# A minibinder against an actinomycete carrier domain

The binder covers a mixed surface on its target, a carrier domain-containing protein from Actinomycetes. One helix presents a small hydrophobic patch, an arginine and a pair of carboxylates, and beside it an acidic stretch surrounds a loop phenylalanine.

Target sequence: MSVTATLDIVVRALAAQAGVAESSVDPDKPLSAVPGIESVKALRAITEIEDECDVVIPDDFLFETATVRELADFVAELAREGSTI

The 92-residue minibinder meets this surface with helix 2, helix 3 and the loop between them.

Starting sequence: SNYTKAEVEAIKAGLLVIIDALLVIAENLLKELKKKSSPKSLRNQKITESKIRMLKDYADVVRQADQGDVYVLGRIYVRLVNTLAKLRAIAN

Computed backbone of the complex, before any changes:
């Protein structure tokens, strides 16, 4: 799965859970900077991302200060690992 | 979801019991780790503190979950199993 496609998935999930437009999600800021986001909504968004991408995102990564883009890059890497021949 | 409201509330109650038990285990482990100052013990303290914060967040998600959130509850259960395994590894 491409990093661009994964970033779109991540932004959509965060925006949907936070109740904001996708344009309000700055990929270069932490998940905590998404307007309306908090730990419950973030976890729901992560669960949507895990389901759509068929990956398991480690808890330690989620609660660090990683940016939305860094999360998408990590998810894309996880998805590629599961699809190699 | 194919689950009734009563079934979802039973799942939530079970998850909260597991979370409470894991919090007791993690707090006791943290207390023991704080008796040492080795680099390994300090790393394990940070990991254990992180798990305590995450367990509290999971409890909040579980309390707020409804019948539409059964998939989320299932993922939380998997994360709790992994948390127990991690805490056991640190304790040994």
């Amino acid at each position: 799965m491409s990093v661009t496609a994964t970033l779109d998935i991540v932004v959509r999930a965060l925006a949907a859970q936070a109740g904001v437009a996708e344009s309000s999600v700055d990929p270069d800021k932490p998940l905590s900077a998404v307007p309306g986001i908090e730990s419950v909504k973030a976890l729901r968004a992560i669960t949507e991302i895990e389901d759509e991408c068929d990956v398991v995102i480690p808890d330690d990564f989620l609660f660090e200060t990683a940016t939305v883009r860094e999360l998408a890059d990590f998810v894309a890497e996880l998805a590629r690992e599961g699809s190699t021949i | 979801s194919n689950y009734t409201k009563a079934e979802v509330e039973a799942i939530k109650a079970g998850l909260l019991v597991i979370i409470d038990a894991l919090l007791v285990i993690a707090e006791n482990l943290l207390k023991e780790l704080k008796k040492k100052s080795s680099p390994k013990s300090l790393r394990n303290q940070k990991i254990t503190e992180s798990k305590i914060r995450m367990l509290k967040d999971y409890a909040d998600v579980v309390r707020q979950a409804d019948q539409g959130d059964v998939y989320v509850l299932g993922r939380i259960y998997v994360r709790l199993v992994n948390t127990l395994a991690k805490l056991r590894a640190i304790a040994n």

None of these binders has been made or assayed; structures and binding effects alike are computed. Each step modifies the incumbent, the best design so far. Residues belong to the binder unless marked as the target's.

## Helix 2 and its neighbours

Introducing M54→I and D57→I greatly increases predicted affinity, and this variant becomes the incumbent. Both sit on helix 2. I54 rests against target D59 and F63, as the methionine did. D57 only grazed target S39, whereas I57 reaches target F63, plausibly giving that ring a better neighbour than a carboxylate. The gain comes although R79 loses its salt bridge to target D59.

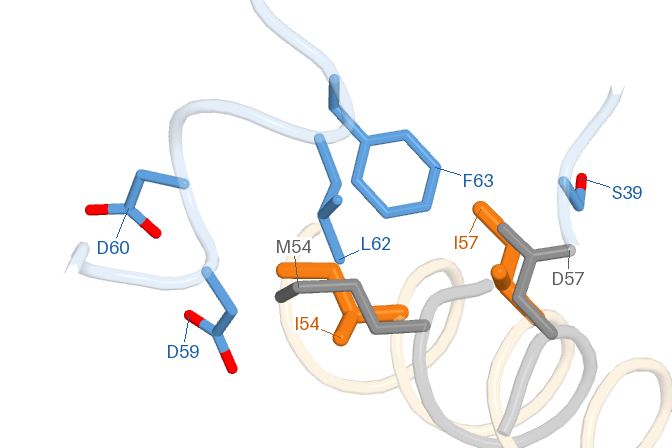
M54→I and D57→I near target S39, D59 and F63, with old side chains gray, new ones orange and target residues blue. Only one of the repeated predictions is pictured each time, with dashes for its possible hydrogen bonds; the text counts only contacts that most of the models share.

The complex with the R53→V and V61→K variant is predicted to be far weaker than the incumbent's. R53 had no lasting partner, but V61 nestled against target S39, V40 and L43. The variant cannot be placed reliably, perhaps because a long, charged lysine suits that largely nonpolar patch poorly.

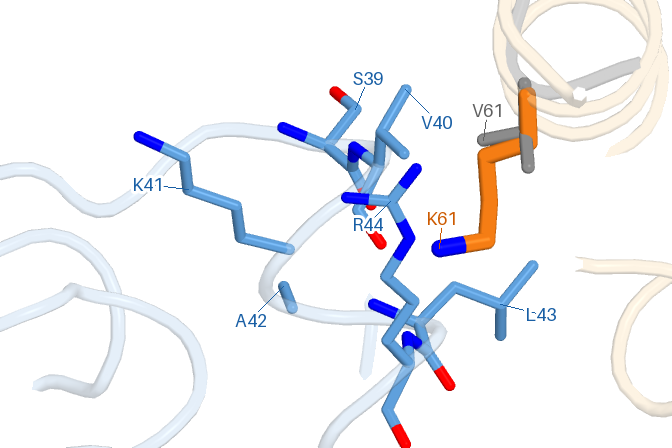
V61→K, overlaid on the incumbent's pose, near target S39, V40 and L43.

Compared with the incumbent, the binder carrying R53→L and Q64→M shows a large loss of predicted affinity. Q64, at the end of helix 2, lay against target V40. Methionine removes its polar amide, but with no dependable bound structure, contacts cannot explain the loss.

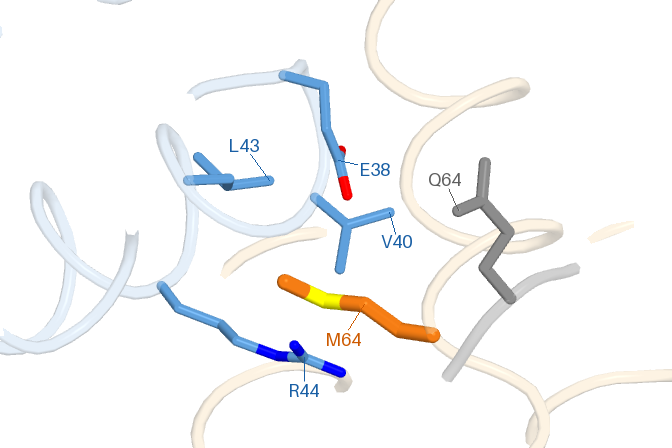
Q64→M, overlaid on the incumbent's pose, near target V40 and R44.

Introducing V61→L and Y71→H lowers predicted affinity. The longer leucine trades target S39 for target R44. On helix 3, histidine keeps the tyrosine's hydrogen bond to target D51 but no longer covers target T47. Either extra bulk at 61 or the smaller ring at 71 could be responsible.

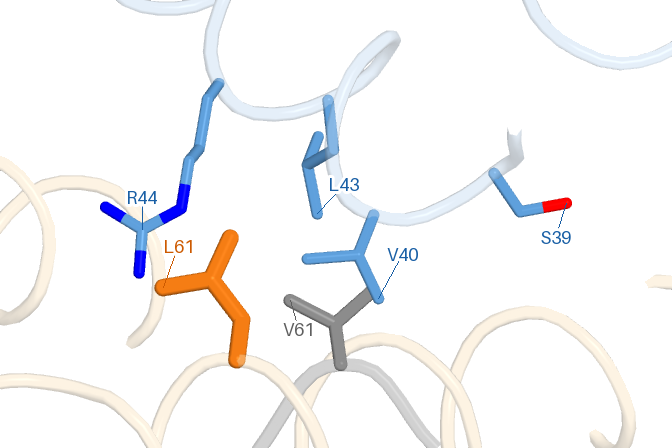
V61→L among target S39, V40, L43 and R44.

The I54→M and T83→I variant is modelled to bind less tightly than the incumbent. Position 54 still touches target D59 and F63, and position 83, on helix 3, only brushes target D59 either way. The contacts leave this result unexplained.

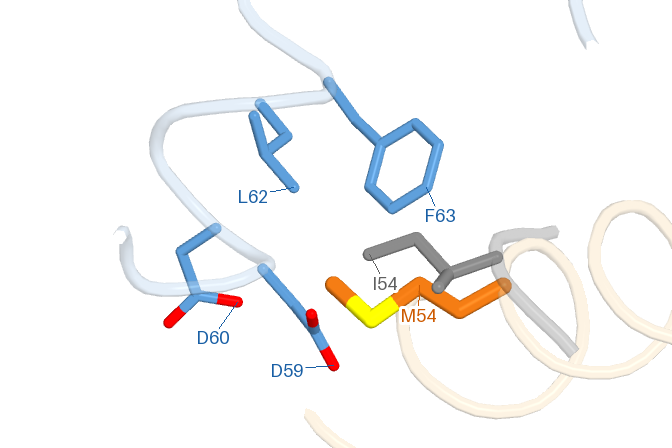
I54→M beside target D59 and F63.

Relative to the incumbent, the binder with S50→W and V61→L shows a steep fall in computed affinity. No trustworthy binding mode emerges. Both substitutions enlarge helix 2 side chains, one skimming target D60 and the other facing target V40 and L43, so crowding is a possible cause.

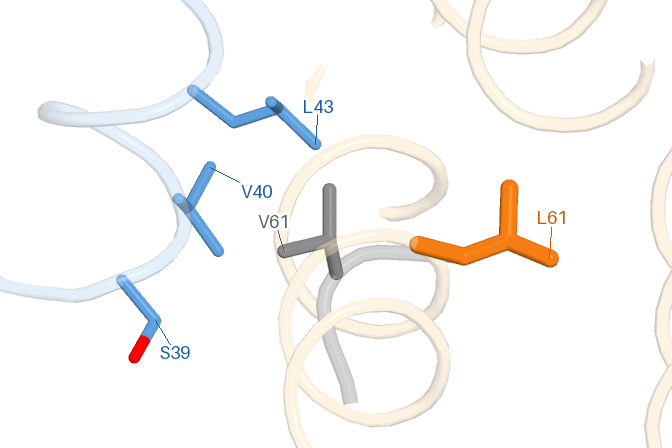
V61→L, overlaid on the incumbent's pose, near target S39, V40 and L43.

## The loop opposite target R44

Introducing Q64→M and D69→L decreases predicted affinity. M64 stays on target V40. In the loop, D69 formed a salt bridge with target R44; leucine lies against target V40 and R44 but cannot answer the charge, which probably makes it a poor exchange. I76 also comes away from target L43.

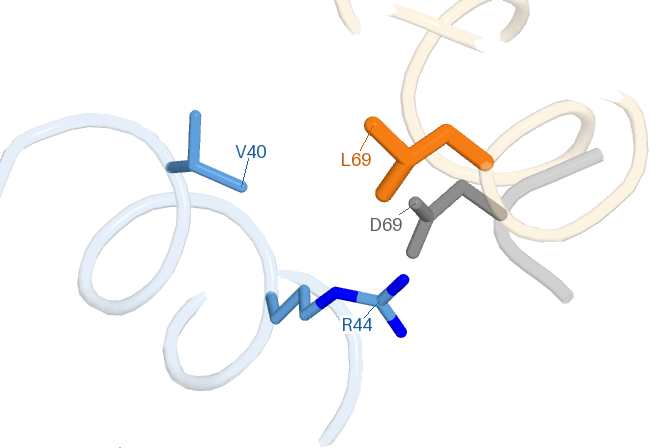
D69→L beside target V40 and R44.

The complex with the D69→G and Y71→F variant is expected to be much weaker than the incumbent's. Glycine gives up the bridge to target R44. Phenylalanine stays on target T47 but lacks the hydroxyl that bonded to target D51. V72 and I76 lose packing too, suggesting that these polar links help seat helix 3.

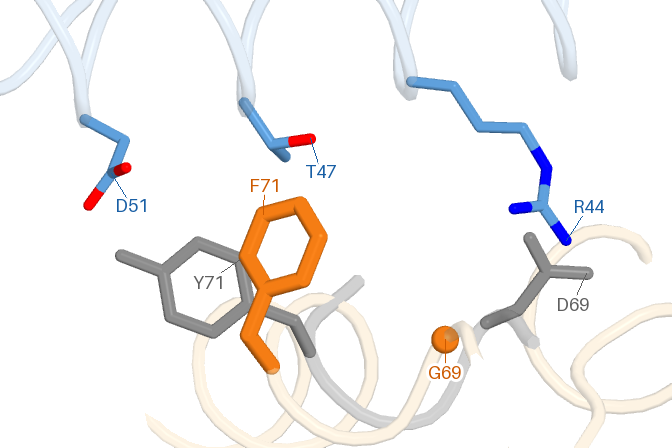
D69→G and Y71→F near target R44, T47 and D51.

## Both helices across the hydrophobic patch and acidic stretch

Compared with the incumbent, the binder carrying R53→Y and V61→A gains predicted affinity, and both substitutions are carried forward. Tyrosine gives the previously idle position 53 an aromatic contact with target F63. Alanine lets go of target L43, stays against target S39 and V40, and adds a backbone hydrogen bond to that serine, perhaps because a smaller side chain lets the helix approach. Loop residue D66 also pairs with target R44. Either substitution could supply the gain.

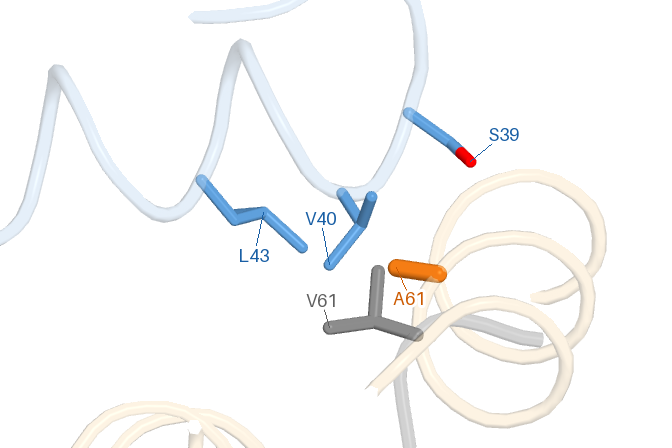
V61→A facing target S39, V40 and L43.

Introducing D60→M and R79→K reduces modelled affinity. On helix 3, lysine preserves the arginine's bonds to target E50 and the backbone of target I57, and also touches target L43. On helix 2, position 60 moves from target S39 to target V40 while A61 and Q64 lose their packing there, so methionine may be displacing its neighbours.

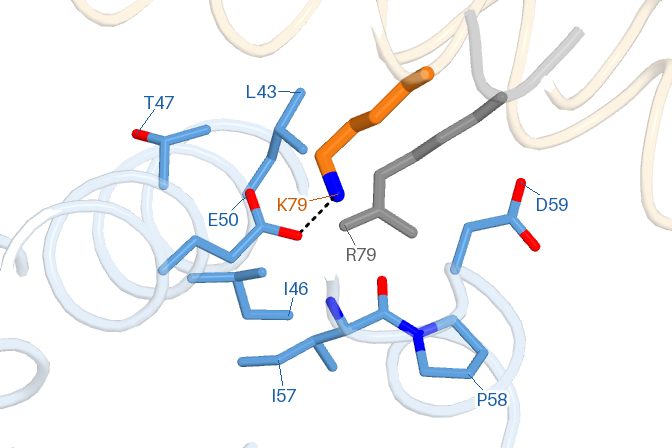
R79→K near target L43, E50 and I57.

The K51→H and I76→P variant is predicted to bind far less tightly than the incumbent, and finds no convincing placement. K51, on helix 2, bridged target D59 and D60, which a shorter, mostly neutral histidine would struggle to do. I76 lay on target L43, and a proline there probably disrupts helix 3.

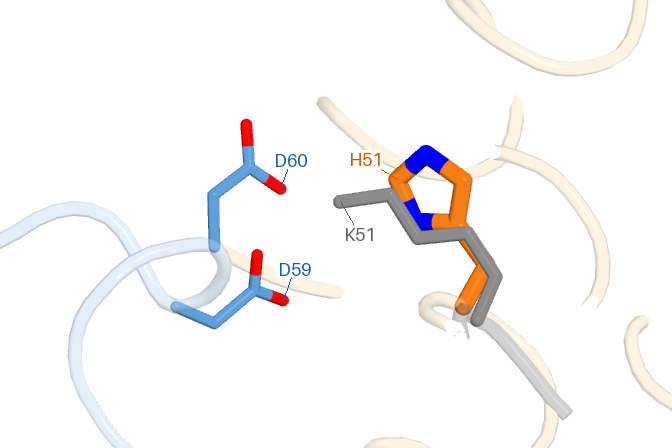
K51→H, overlaid on the incumbent's pose, near target D59 and D60.

Against the incumbent, the binder with A65→Q and R79→P shows a large loss of computed affinity. Loop position 65 stays marginal. Proline touches target D59 but forfeits the arginine's bonds to target E50 and I57, and may distort the helix. A61's packing and D66's salt bridge also disappear.

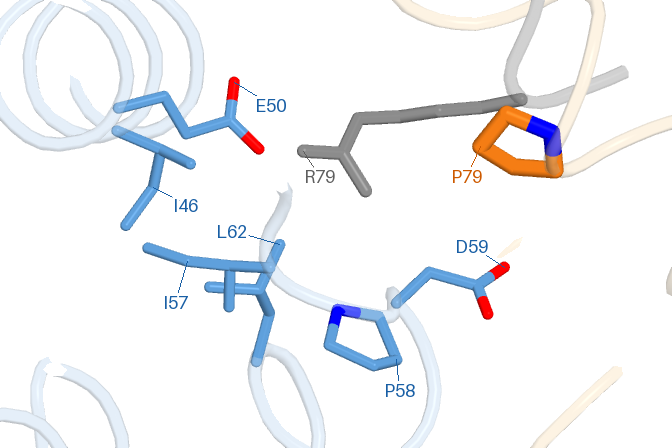
R79→P near target E50, I57 and D59.

Introducing A61→E and D66→Q sharply decreases predicted affinity. The bound arrangement is uncertain, but glutamate would push bulk and charge toward target S39 and V40, where alanine sat, while glutamine cannot keep the salt bridge to target R44.

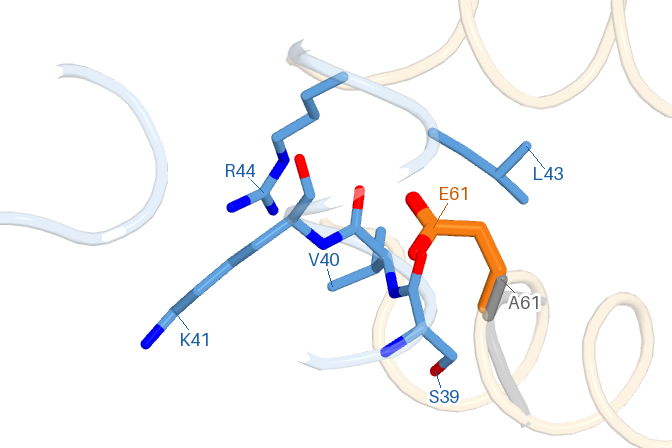
A61→E, overlaid on the incumbent's pose, near target S39, V40 and L43.

The complex with the K51→R and A65→W variant is modelled as far weaker than the incumbent's. Lysine paired with target D59 and D60; arginine holds only the former. Tryptophan covers target V40 and R44, where alanine hardly reached, and D69 loses its bridge to that arginine. The bulky ring may be intruding on the charge pair.

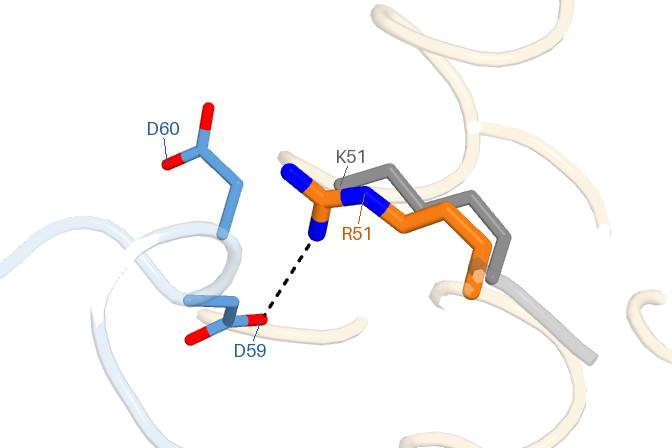
K51→R beside target D59 and D60.

## The edges at target E64 and D51

Compared with the incumbent, the binder carrying L42→K and Y53→R shows essentially no change in predicted affinity, so the incumbent stays. Position 42, on helix 2, has no stable target contact in either form. Position 53 exchanges packing on target F63 for a salt bridge to target E64, apparently a fair trade.

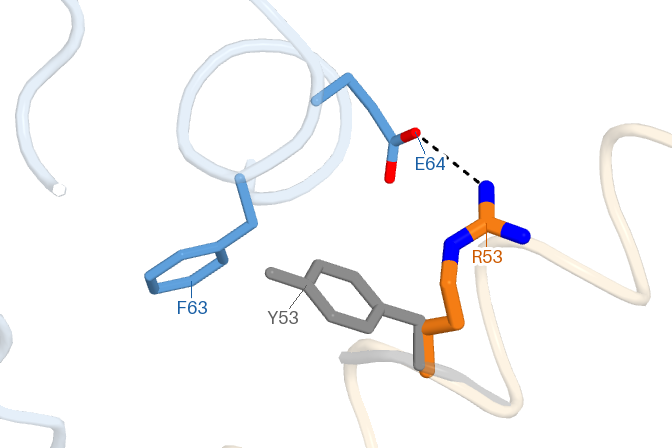
Y53→R beside target F63 and E64.

Introducing I54→K and R75→K increases predicted affinity, giving a new incumbent. K54 leaves target F63 but stays along target D59, bonds to its backbone and forms a salt bridge with target E64. On helix 3, R75 engaged target E50; K75 bridges both target E50 and D51 while lying across target T47. Both lysines seem well matched to their acidic surroundings, though this step cannot separate their contributions.

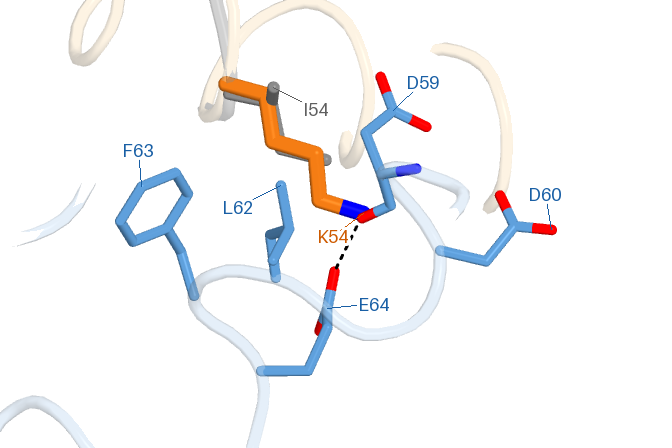
I54→K near target D59, F63 and E64.

The D69→A and Y71→L variant is expected to bind much less tightly than the incumbent. Alanine scarcely reaches target R44, and leucine keeps target T47 but loses target D51. Y53 also slips off target F63. Once again, nonpolar side chains appear unable to replace the salt bridge and hydrogen bond.

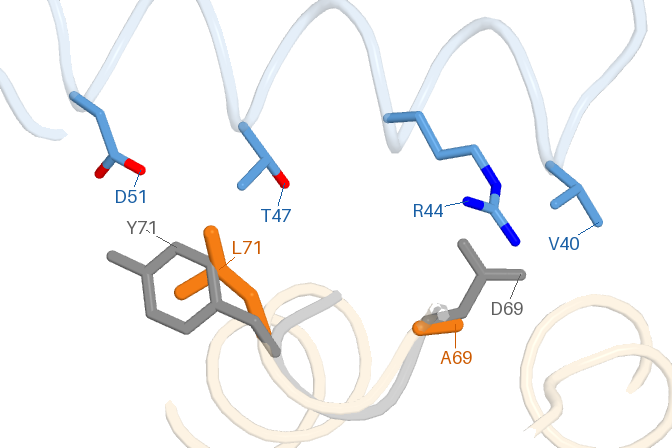
D69→A and Y71→L near target R44, T47 and D51.

## The interface as a whole

The best design carries R53→Y, M54→K, D57→I, V61→A and R75→K, and is predicted to bind far more tightly than the start, with a confidently modelled interface.

Final sequence: SNYTKAEVEAIKAGLLVIIDALLVIAENLLKELKKKSSPKSLRNQKITESKIYKLKIYADAVRQADQGDVYVLGKIYVRLVNTLAKLRAIAN

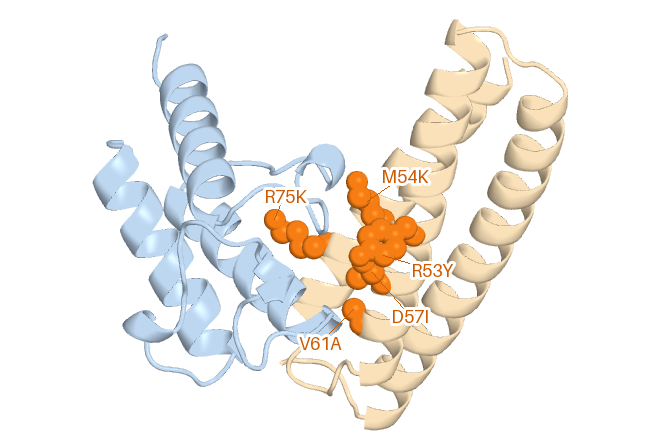
The final complex, with the target pale blue, the binder pale orange and side chains that differ from the start as orange spheres.

Because the substitutions come in pairs, preferences at single positions are inferences. The predictions favor compact packing in the middle of the site: a small residue at 61 against target S39 and V40, isoleucine at 57 against target F63, and Y58, V72 and I76 over target L43. Position 53 appears to accept either tyrosine on target F63 or arginine toward target E64.

Around that centre, they favor complementary charge. Lysines at 51 and 54 meet target D59, D60 and E64; K75 and R79 meet the patch formed by target E50 and D51; and aspartates at 66 and 69 hold target R44. Tyrosine at 71 both covers target T47 and bonds to target D51. The predictions argue against bulk or charge at 61, tryptophan at 50 or 65, proline within helix 3, and giving up the polar groups at 69 and 71 for hydrophobic contact alone.